User: What surface does this minibinder cover on its target, a CRM domain-containing protein from Archaeoglobi?

Target: MKDVVTINVGKNGVTESLINEINFLLEKRGAVKVRMLRNFRESSGKDKKELAREIASKVKGRLVDFRGFVLTFER

Starting binder: NKIKKLIKEFLKEIKKVKKTANPTIYVELILIDDDVQELRKKLDAGGDEEDIEKELKKEYKKFKKYVKLQEQQ

Here is the predicted structure of the unmutated complex.
């Protein structure tokens, strides 16, 4: 994946606004990276795999990579 | 190293199955791939090989379960 835009998920979590932005970038650019920041991970009380599944279920794209705390989606 | 070879072969199998996996199984394969990569990092850092191999076998069992589910669809 070349120059893929990265969107951070912070203390506000996985909001409708965030999902809309992710889906918009997927449509416009074909791919997007989503980084789960520490404050999000710590506030959620869930492990990283559970969080990855939740985000993937809401994104209009395919999860193609998961490394550390960064998800890569492609249209 | 035996465990490094097992990891290399496991990652190849995951990559192959991902090509035909349905969306739900595909996500689980991505998560298993990450688990295996973390075990490789532990191995490279001098982690306990017996513990790493045990965890690798658990991941492989989970992987084979998803392969079987994929074949039943």
């Amino acid at each position: 994946m070349k120059d893929v835009v990265t969107i951070n998920v912070g203390k506000n979590g996985v909001t409708e606004s965030l999902i809309n932005e992710i889906n918009f970038l997927l449509e416009k650019r074909g791919a997007v990276k989503v980084r789960m920041l520490r404050n999000f991970r710590e506030s959620s009380g869930k492990d990283k795999k559970e969080l990855a599944r939740e985000i993937a279920s809401k994104v209009k794209g395919r999860l193609v990579d998961f490394r550390g705390f960064v998800l890569t989606f492609e249209r | 190293n035996k465990i490094k070879k097992l990891i290399k072969e496991f990652l190849k199998e995951i990559k192959k199955v991902k090509k035909t996996a349905n969306p739900t199984i595909y996500v689980e394969l991505i998560l298993i791939d990450d688990d295996v990569q973390e075990l490789r990092k532990k191995l490279d850092a001098g982690g306990d090989e017996e513990d790493i191999e045990k965890e690798l076998k658990k991941e492989y069992k989970k992987f084979k379960k998803y392969v079987k589910l994929q074949e039943q669809q």

Expert: It covers a target helix bearing Lys48, Lys49 and Arg53, and the neighbouring strand from Arg62 to Arg67, mostly using its own second helix. All structures and changes in binding here come from computation, not measurement.

User: The first round is Ile30Thr, on that second helix. Ile30 lies against target residues Leu63 through Phe66.

Expert: The modelled interface improves greatly, and this becomes the parent sequence. Thr30 hydrogen-bonds to the target's Leu63 backbone, and binder Lys18 now bonds to the backbone of target Val64. A small hydroxyl-bearing side chain probably suits the strand's exposed polar groups.

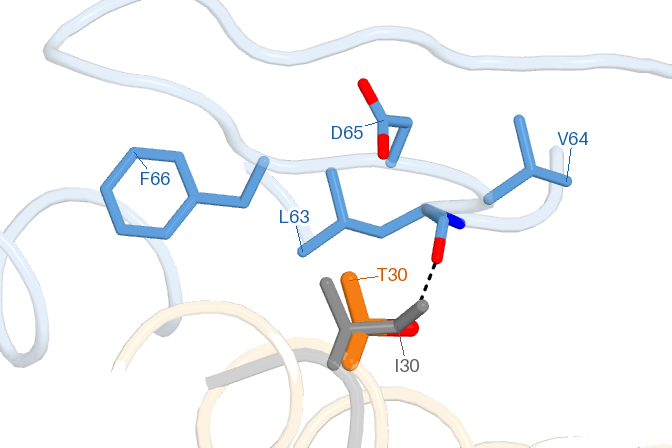
Ile30Thr beside target Leu63 through Phe66, with the old side chain gray, the new one orange and target residues blue. The close-ups each come from a single predicted structure, whose polar contacts are dashed; the description keeps to bonds found in a majority of the models.

User: Next, Val27Ile with Asp35Pro? Val27 touches the target's Ala56 and Leu63, and Asp35 pairs with its Lys49.

Expert: Together they are predicted to be severely damaging, leaving no reliable placement for the binder. Proline removes a charge and may distort the helix, but either mutation could be responsible.

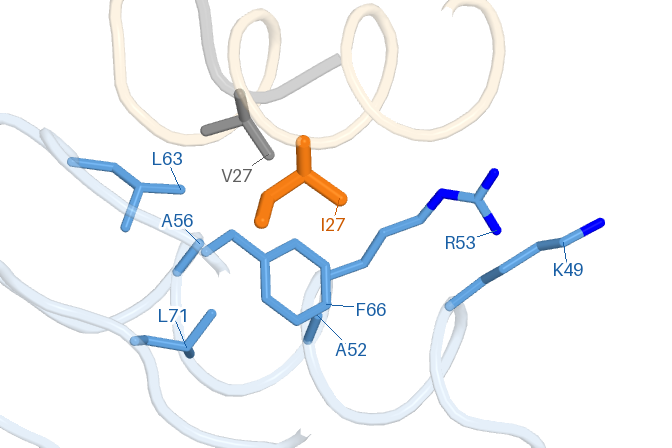
Val27Ile among target residues including Arg53, Ala56 and Leu63.

User: What about Thr30Phe, at the residue bonded to the target's Leu63 backbone?

Expert: The modelled interface deteriorates sharply, and the binding mode becomes uncertain. The ring cannot replace the hydrogen bond and is probably too bulky.

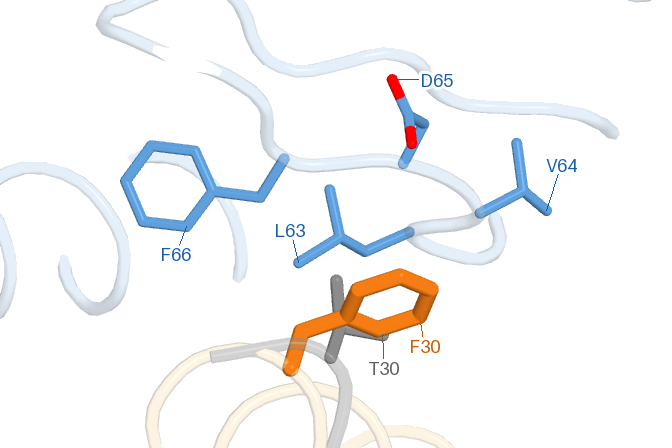
Thr30Phe near target Leu63, Val64, Asp65 and Phe66.

User: And Asp34Ile? Asp34 forms a salt bridge with the target's Lys48 and touches its Phe66.

Expert: It is predicted to be tolerated, without gain, so the parent sequence stays. Ile34 only grazes target Asp65, Phe66 and Arg67. Binder Lys18 loses its hydrogen bond, while Gln37 gains one to target Arg67, perhaps compensating.

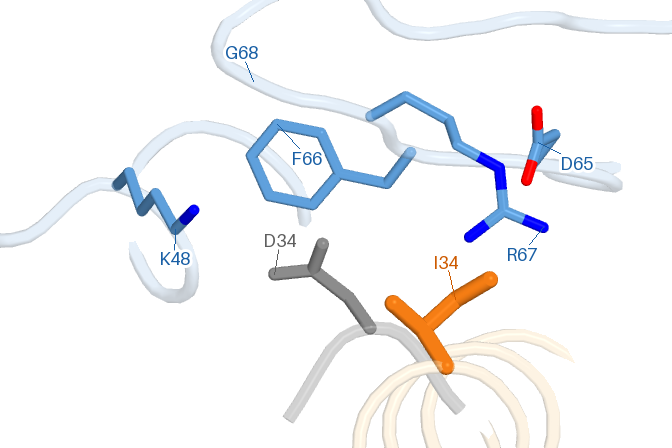
Asp34Ile near target Lys48, Phe66 and Arg67.

User: How does Lys18Leu fare? Lys18 reaches from the binder's first helix to the target's Val64 backbone.

Expert: The prediction is heavily damaging, with no dependable docking. Leucine's side chain cannot donate that hydrogen bond, though the previous round lost it harmlessly, so this is an incomplete explanation.

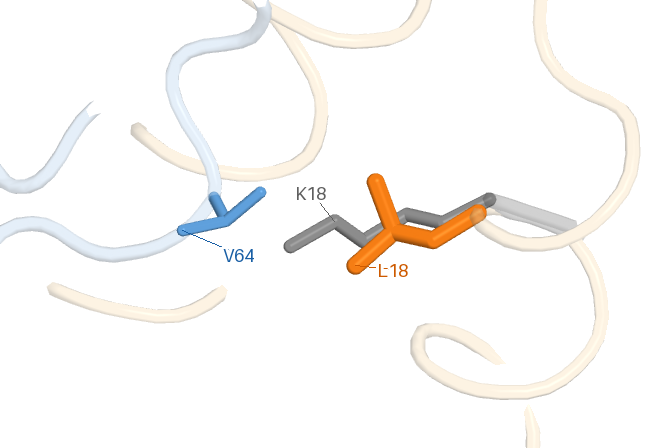
Lys18Leu, laid onto the earlier design's pose, near target Val64.

User: Now Leu31Met. Leu31 nestles against the target's Lys49, Arg53 and Phe66.

Expert: The modelled interface deteriorates. Met31 touches target Ala52 instead of Arg53, and binder Val27 loses target Ala56. An unbranched chain may fit this patch less snugly.

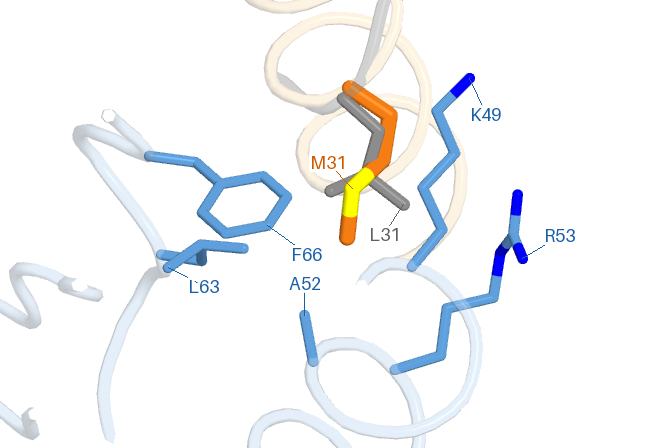
Leu31Met among target Lys49, Ala52, Arg53 and Phe66.

User: And Leu31Phe, against those same neighbours?

Expert: This is predicted to be damaging too. Phe31 keeps leucine's partners and adds target Ala52, but binder Lys18, Tyr26 and Val27 lose contacts. The ring probably nudges the binder out of position.

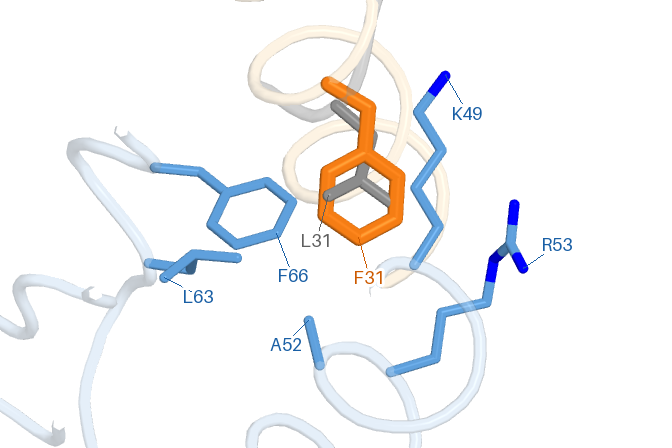
Leu31Phe among target Lys49, Ala52, Arg53 and Phe66.

User: What of Glu28Gln with Asp35Pro? The old residues form salt bridges with the target's Arg53 and Lys49, respectively.

Expert: The modelled interface deteriorates drastically, and no trustworthy complex emerges. Both negative charges disappear. Proline is common to this pair and the earlier one, making it a suspect, but it is never tested alone.

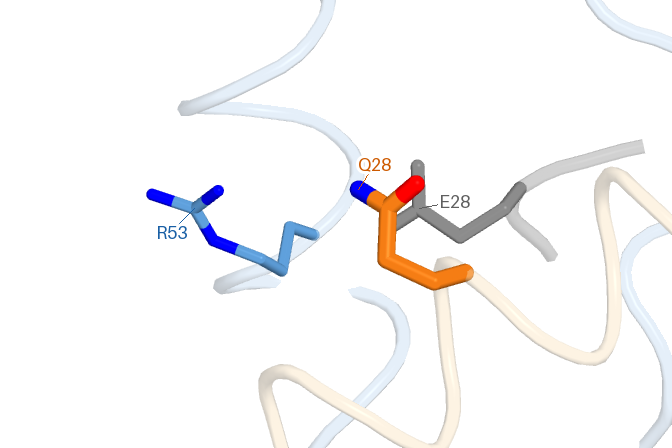
Glu28Gln beside target Arg53.

User: Next is Tyr26Leu. Tyr26 rests along the target's Arg62, Leu63 and Val64.

Expert: It is predicted to be advantageous and joins the parent sequence. Leu26 keeps target Arg62 and Leu63, and the backbone of binder Ala21 gains a hydrogen bond to target Arg62. The smaller side chain may let that binder loop approach.

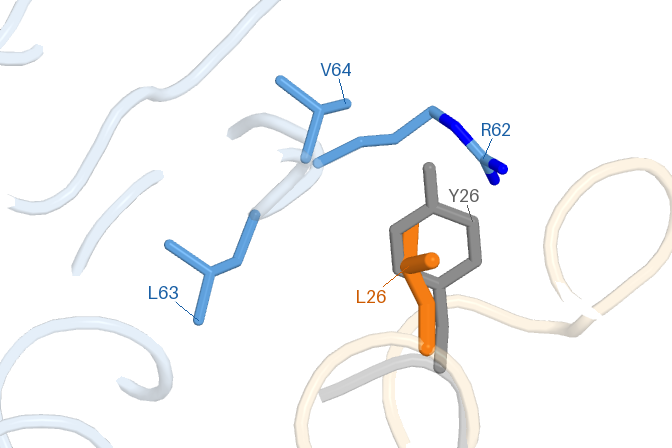
Tyr26Leu beside target Arg62, Leu63 and Val64.

User: What does Asp34Glu do, where aspartate meets the target's Lys48 and Phe66?

Expert: The modelled interface improves, so the mutation is carried forward. Glu34 keeps both partners, forms a salt bridge with target Arg67 and hydrogen-bonds to the target's Gly68 backbone. The extra methylene probably supplies the reach.

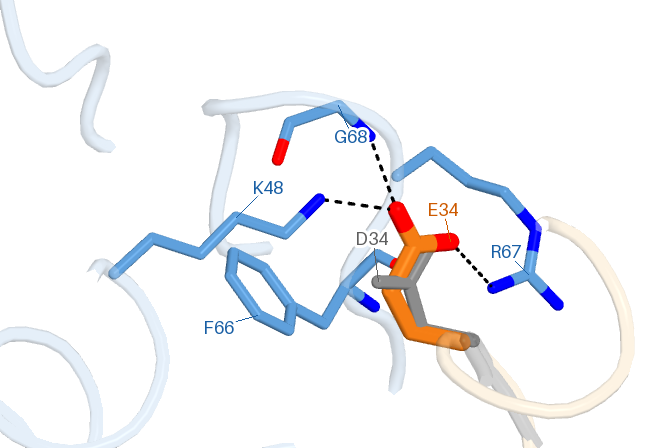
Asp34Glu among target Lys48, Phe66, Arg67 and Gly68.

User: Then Glu34Leu, at the centre of that polar network?

Expert: It is predicted to be tolerated, though Glu34 stays. Leu34 touches only target Phe66, and binder Asp33 loses its salt bridge to target Arg67. The contacts do not explain why this costs so little.

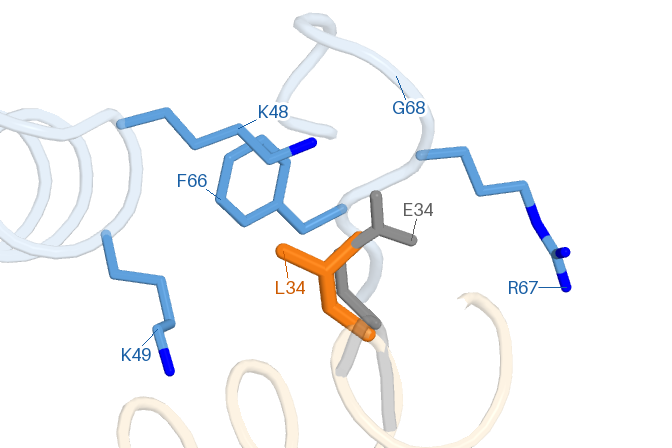
Glu34Leu near target Lys48, Phe66 and Arg67.

User: How about Thr30Met? Thr30 bonds to the target's Leu63 backbone and touches its Asp65 and Phe66.

Expert: The modelled interface deteriorates steeply. Met30 still lies along the strand, but the backbone hydrogen bonds from binder positions 30 and 18 vanish. Like isoleucine and phenylalanine, it is larger than threonine and lacks the hydroxyl, which probably matters here.

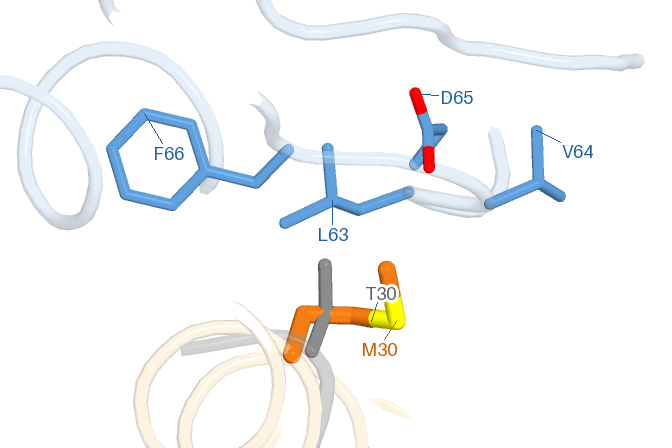
Thr30Met beside target Leu63, Val64, Asp65 and Phe66.

User: And Leu31Lys, where leucine sits among the target's Lys49, Arg53 and Phe66?

Expert: It is predicted to be very damaging, with no credible bound arrangement. Lysine likely brings repulsion from the positive neighbours while sacrificing hydrophobic packing.

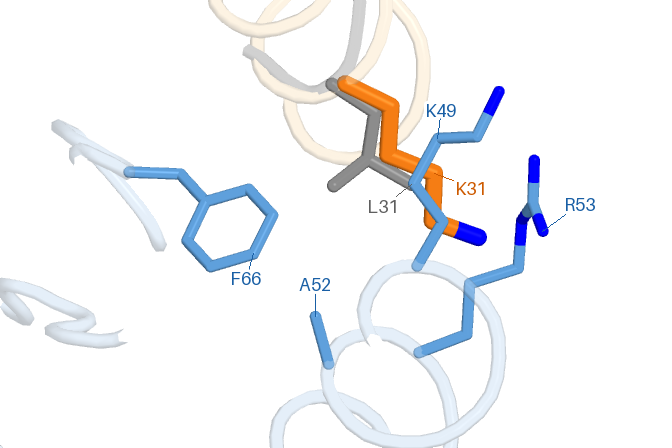
Leu31Lys, laid onto the earlier design's pose, near target Lys49, Arg53 and Phe66.

User: Now Pro23Lys with Asp33Arg. Pro23 has no steady partner, and Asp33 pairs with the target's Arg67.

Expert: The pair is predicted to be tolerated, and neither is retained. Lys23 hydrogen-bonds to the target's Val59 backbone. Arg33 pairs with target Asp65 but sits near target Arg67, which loses its salt bridge to binder Glu34. Gains and losses may cancel.

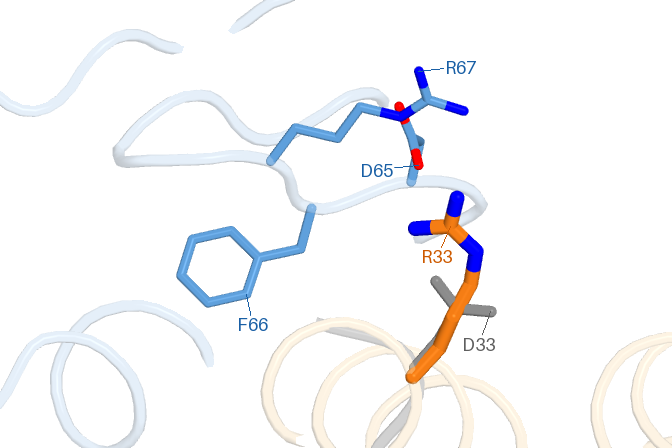
Asp33Arg beside target Asp65, Phe66 and Arg67.

User: What about Gln37Arg? Gln37 leans against the target's Arg67.

Expert: The modelled interface holds about level, so glutamine stays. Arg37 keeps the contact despite the like charge, perhaps because solvent screens it.

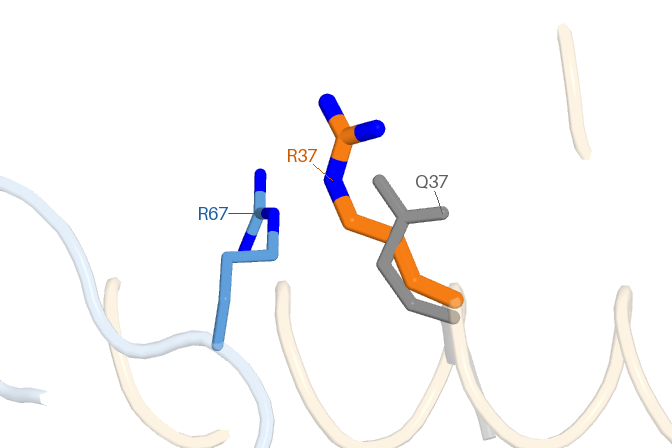
Gln37Arg beside target Arg67.

User: And Lys68Arg, in the binder's third helix, where lysine makes no steady target contact?

Expert: This mutation is predicted to be tolerated and is not adopted. Arginine finds no lasting partner either, which probably explains the indifference.

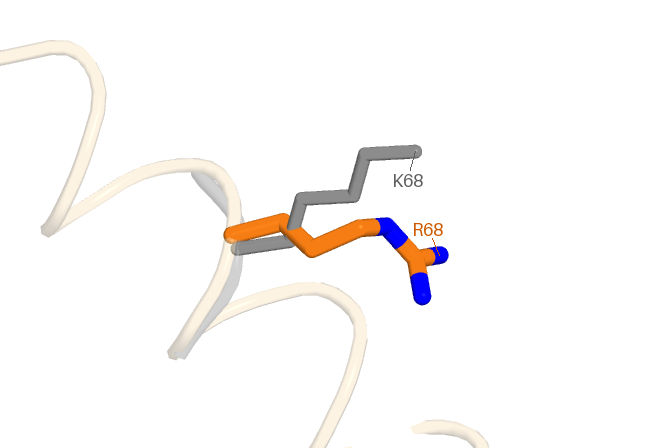
Lys68Arg, with no target residue close enough to draw.

User: Next, Pro23Lys with Leu31Ile? Pro23 lacks a stable contact, while Leu31 touches the target's Lys49, Arg53 and Phe66.

Expert: The combination is predicted to be advantageous, and both enter the parent sequence. Lys23 bonds to the target's Val59 backbone, and Ile31 keeps leucine's partners. Binder Val27 and Glu28 now nestle against target Arg53, and Val27 regains target Ala56. The helix may seat better, but neither mutation can be credited alone.

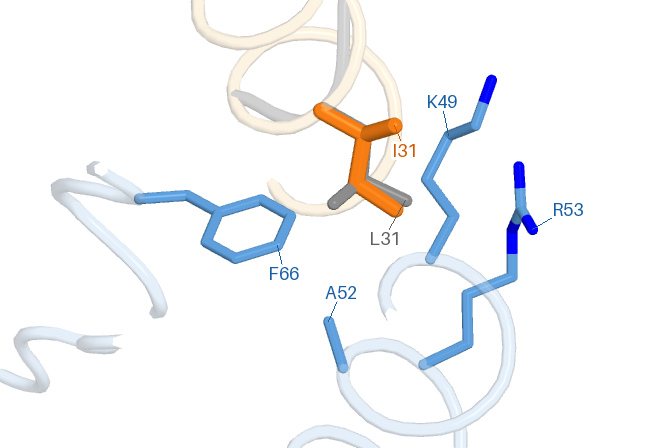
Leu31Ile among target Lys49, Ala52, Arg53 and Phe66.

User: What happens with Glu28Arg? Glu28 lies against the target's Arg53 and forms a salt bridge with it.

Expert: The modelled interface deteriorates badly. Arg28 still touches that arginine, so attraction presumably turns into repulsion.

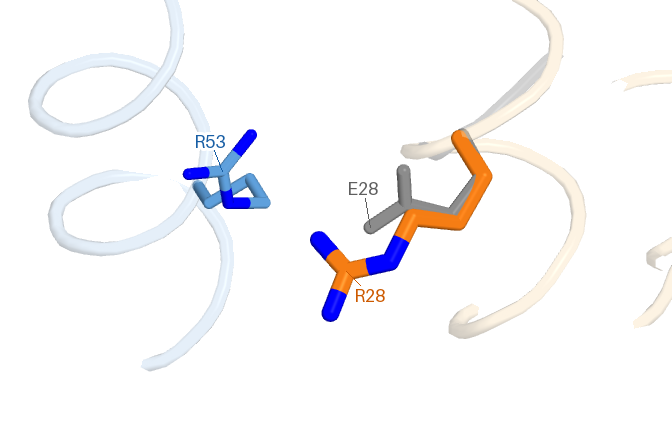
Glu28Arg beside target Arg53.

User: And Glu28Ala, at that same salt bridge?

Expert: It is predicted to be damaging, though less so than arginine. Ala28 makes no steady contact, suggesting that the glutamate contributes attraction beyond merely avoiding repulsion.

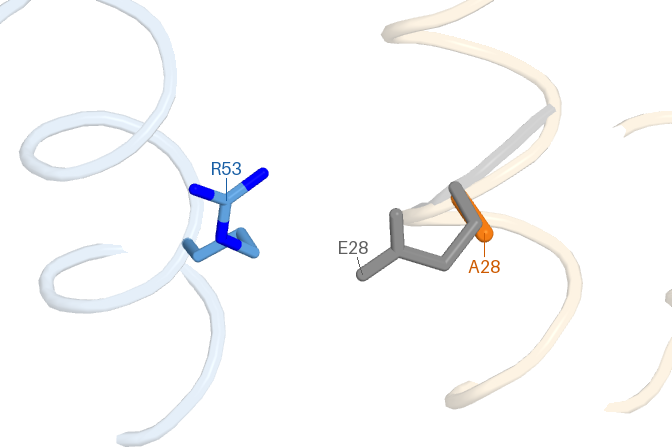
Glu28Ala beside target Arg53.

User: Which design comes out best overall?

Expert: The one carrying Pro23Lys, Tyr26Leu, Ile30Thr, Leu31Ile and Asp34Glu. Its predicted binding is far better than the starting binder's, and its interface is modelled with confidence.

Final binder: NKIKKLIKEFLKEIKKVKKTANKTILVELTIIDEDVQELRKKLDAGGDEEDIEKELKKEYKKFKKYVKLQEQQ

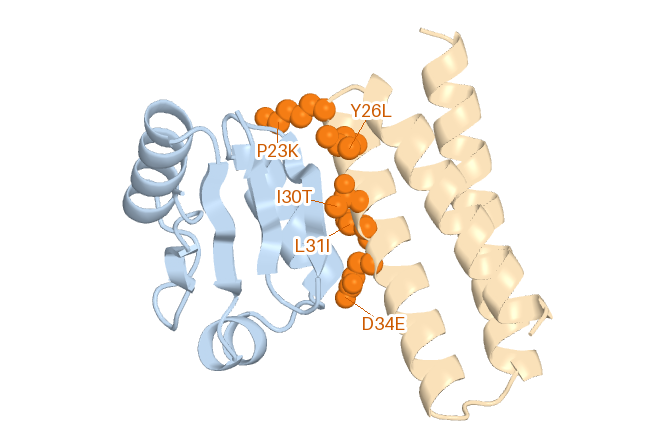
The final complex, with the target pale blue, the binder pale orange and side chains that differ from the start as orange spheres.

User: So what does this target want from a binder?

Expert: The predictions favor hydrogen bonds to the target's exposed backbone, above all from a small threonine at binder position 30, alongside Lys18, with further bonds from Ala21 and Lys23. They favor compact, branched hydrophobic residues in the centre: binder Leu26 and Val27 against target Leu63, and isoleucine or leucine at 31 against target Phe66.

Around these, they favor acids facing the target's positive charges, most clearly binder Glu28 opposite target Arg53. At binder position 34, glutamate beats aspartate, although leucine does about as well, and positions 37 and 68 accept arginine without gain. They disfavor larger hydrophobic residues at 30, methionine or phenylalanine at 31, positive charge at 28 or 31, leucine at 18 and, less certainly, proline at 35.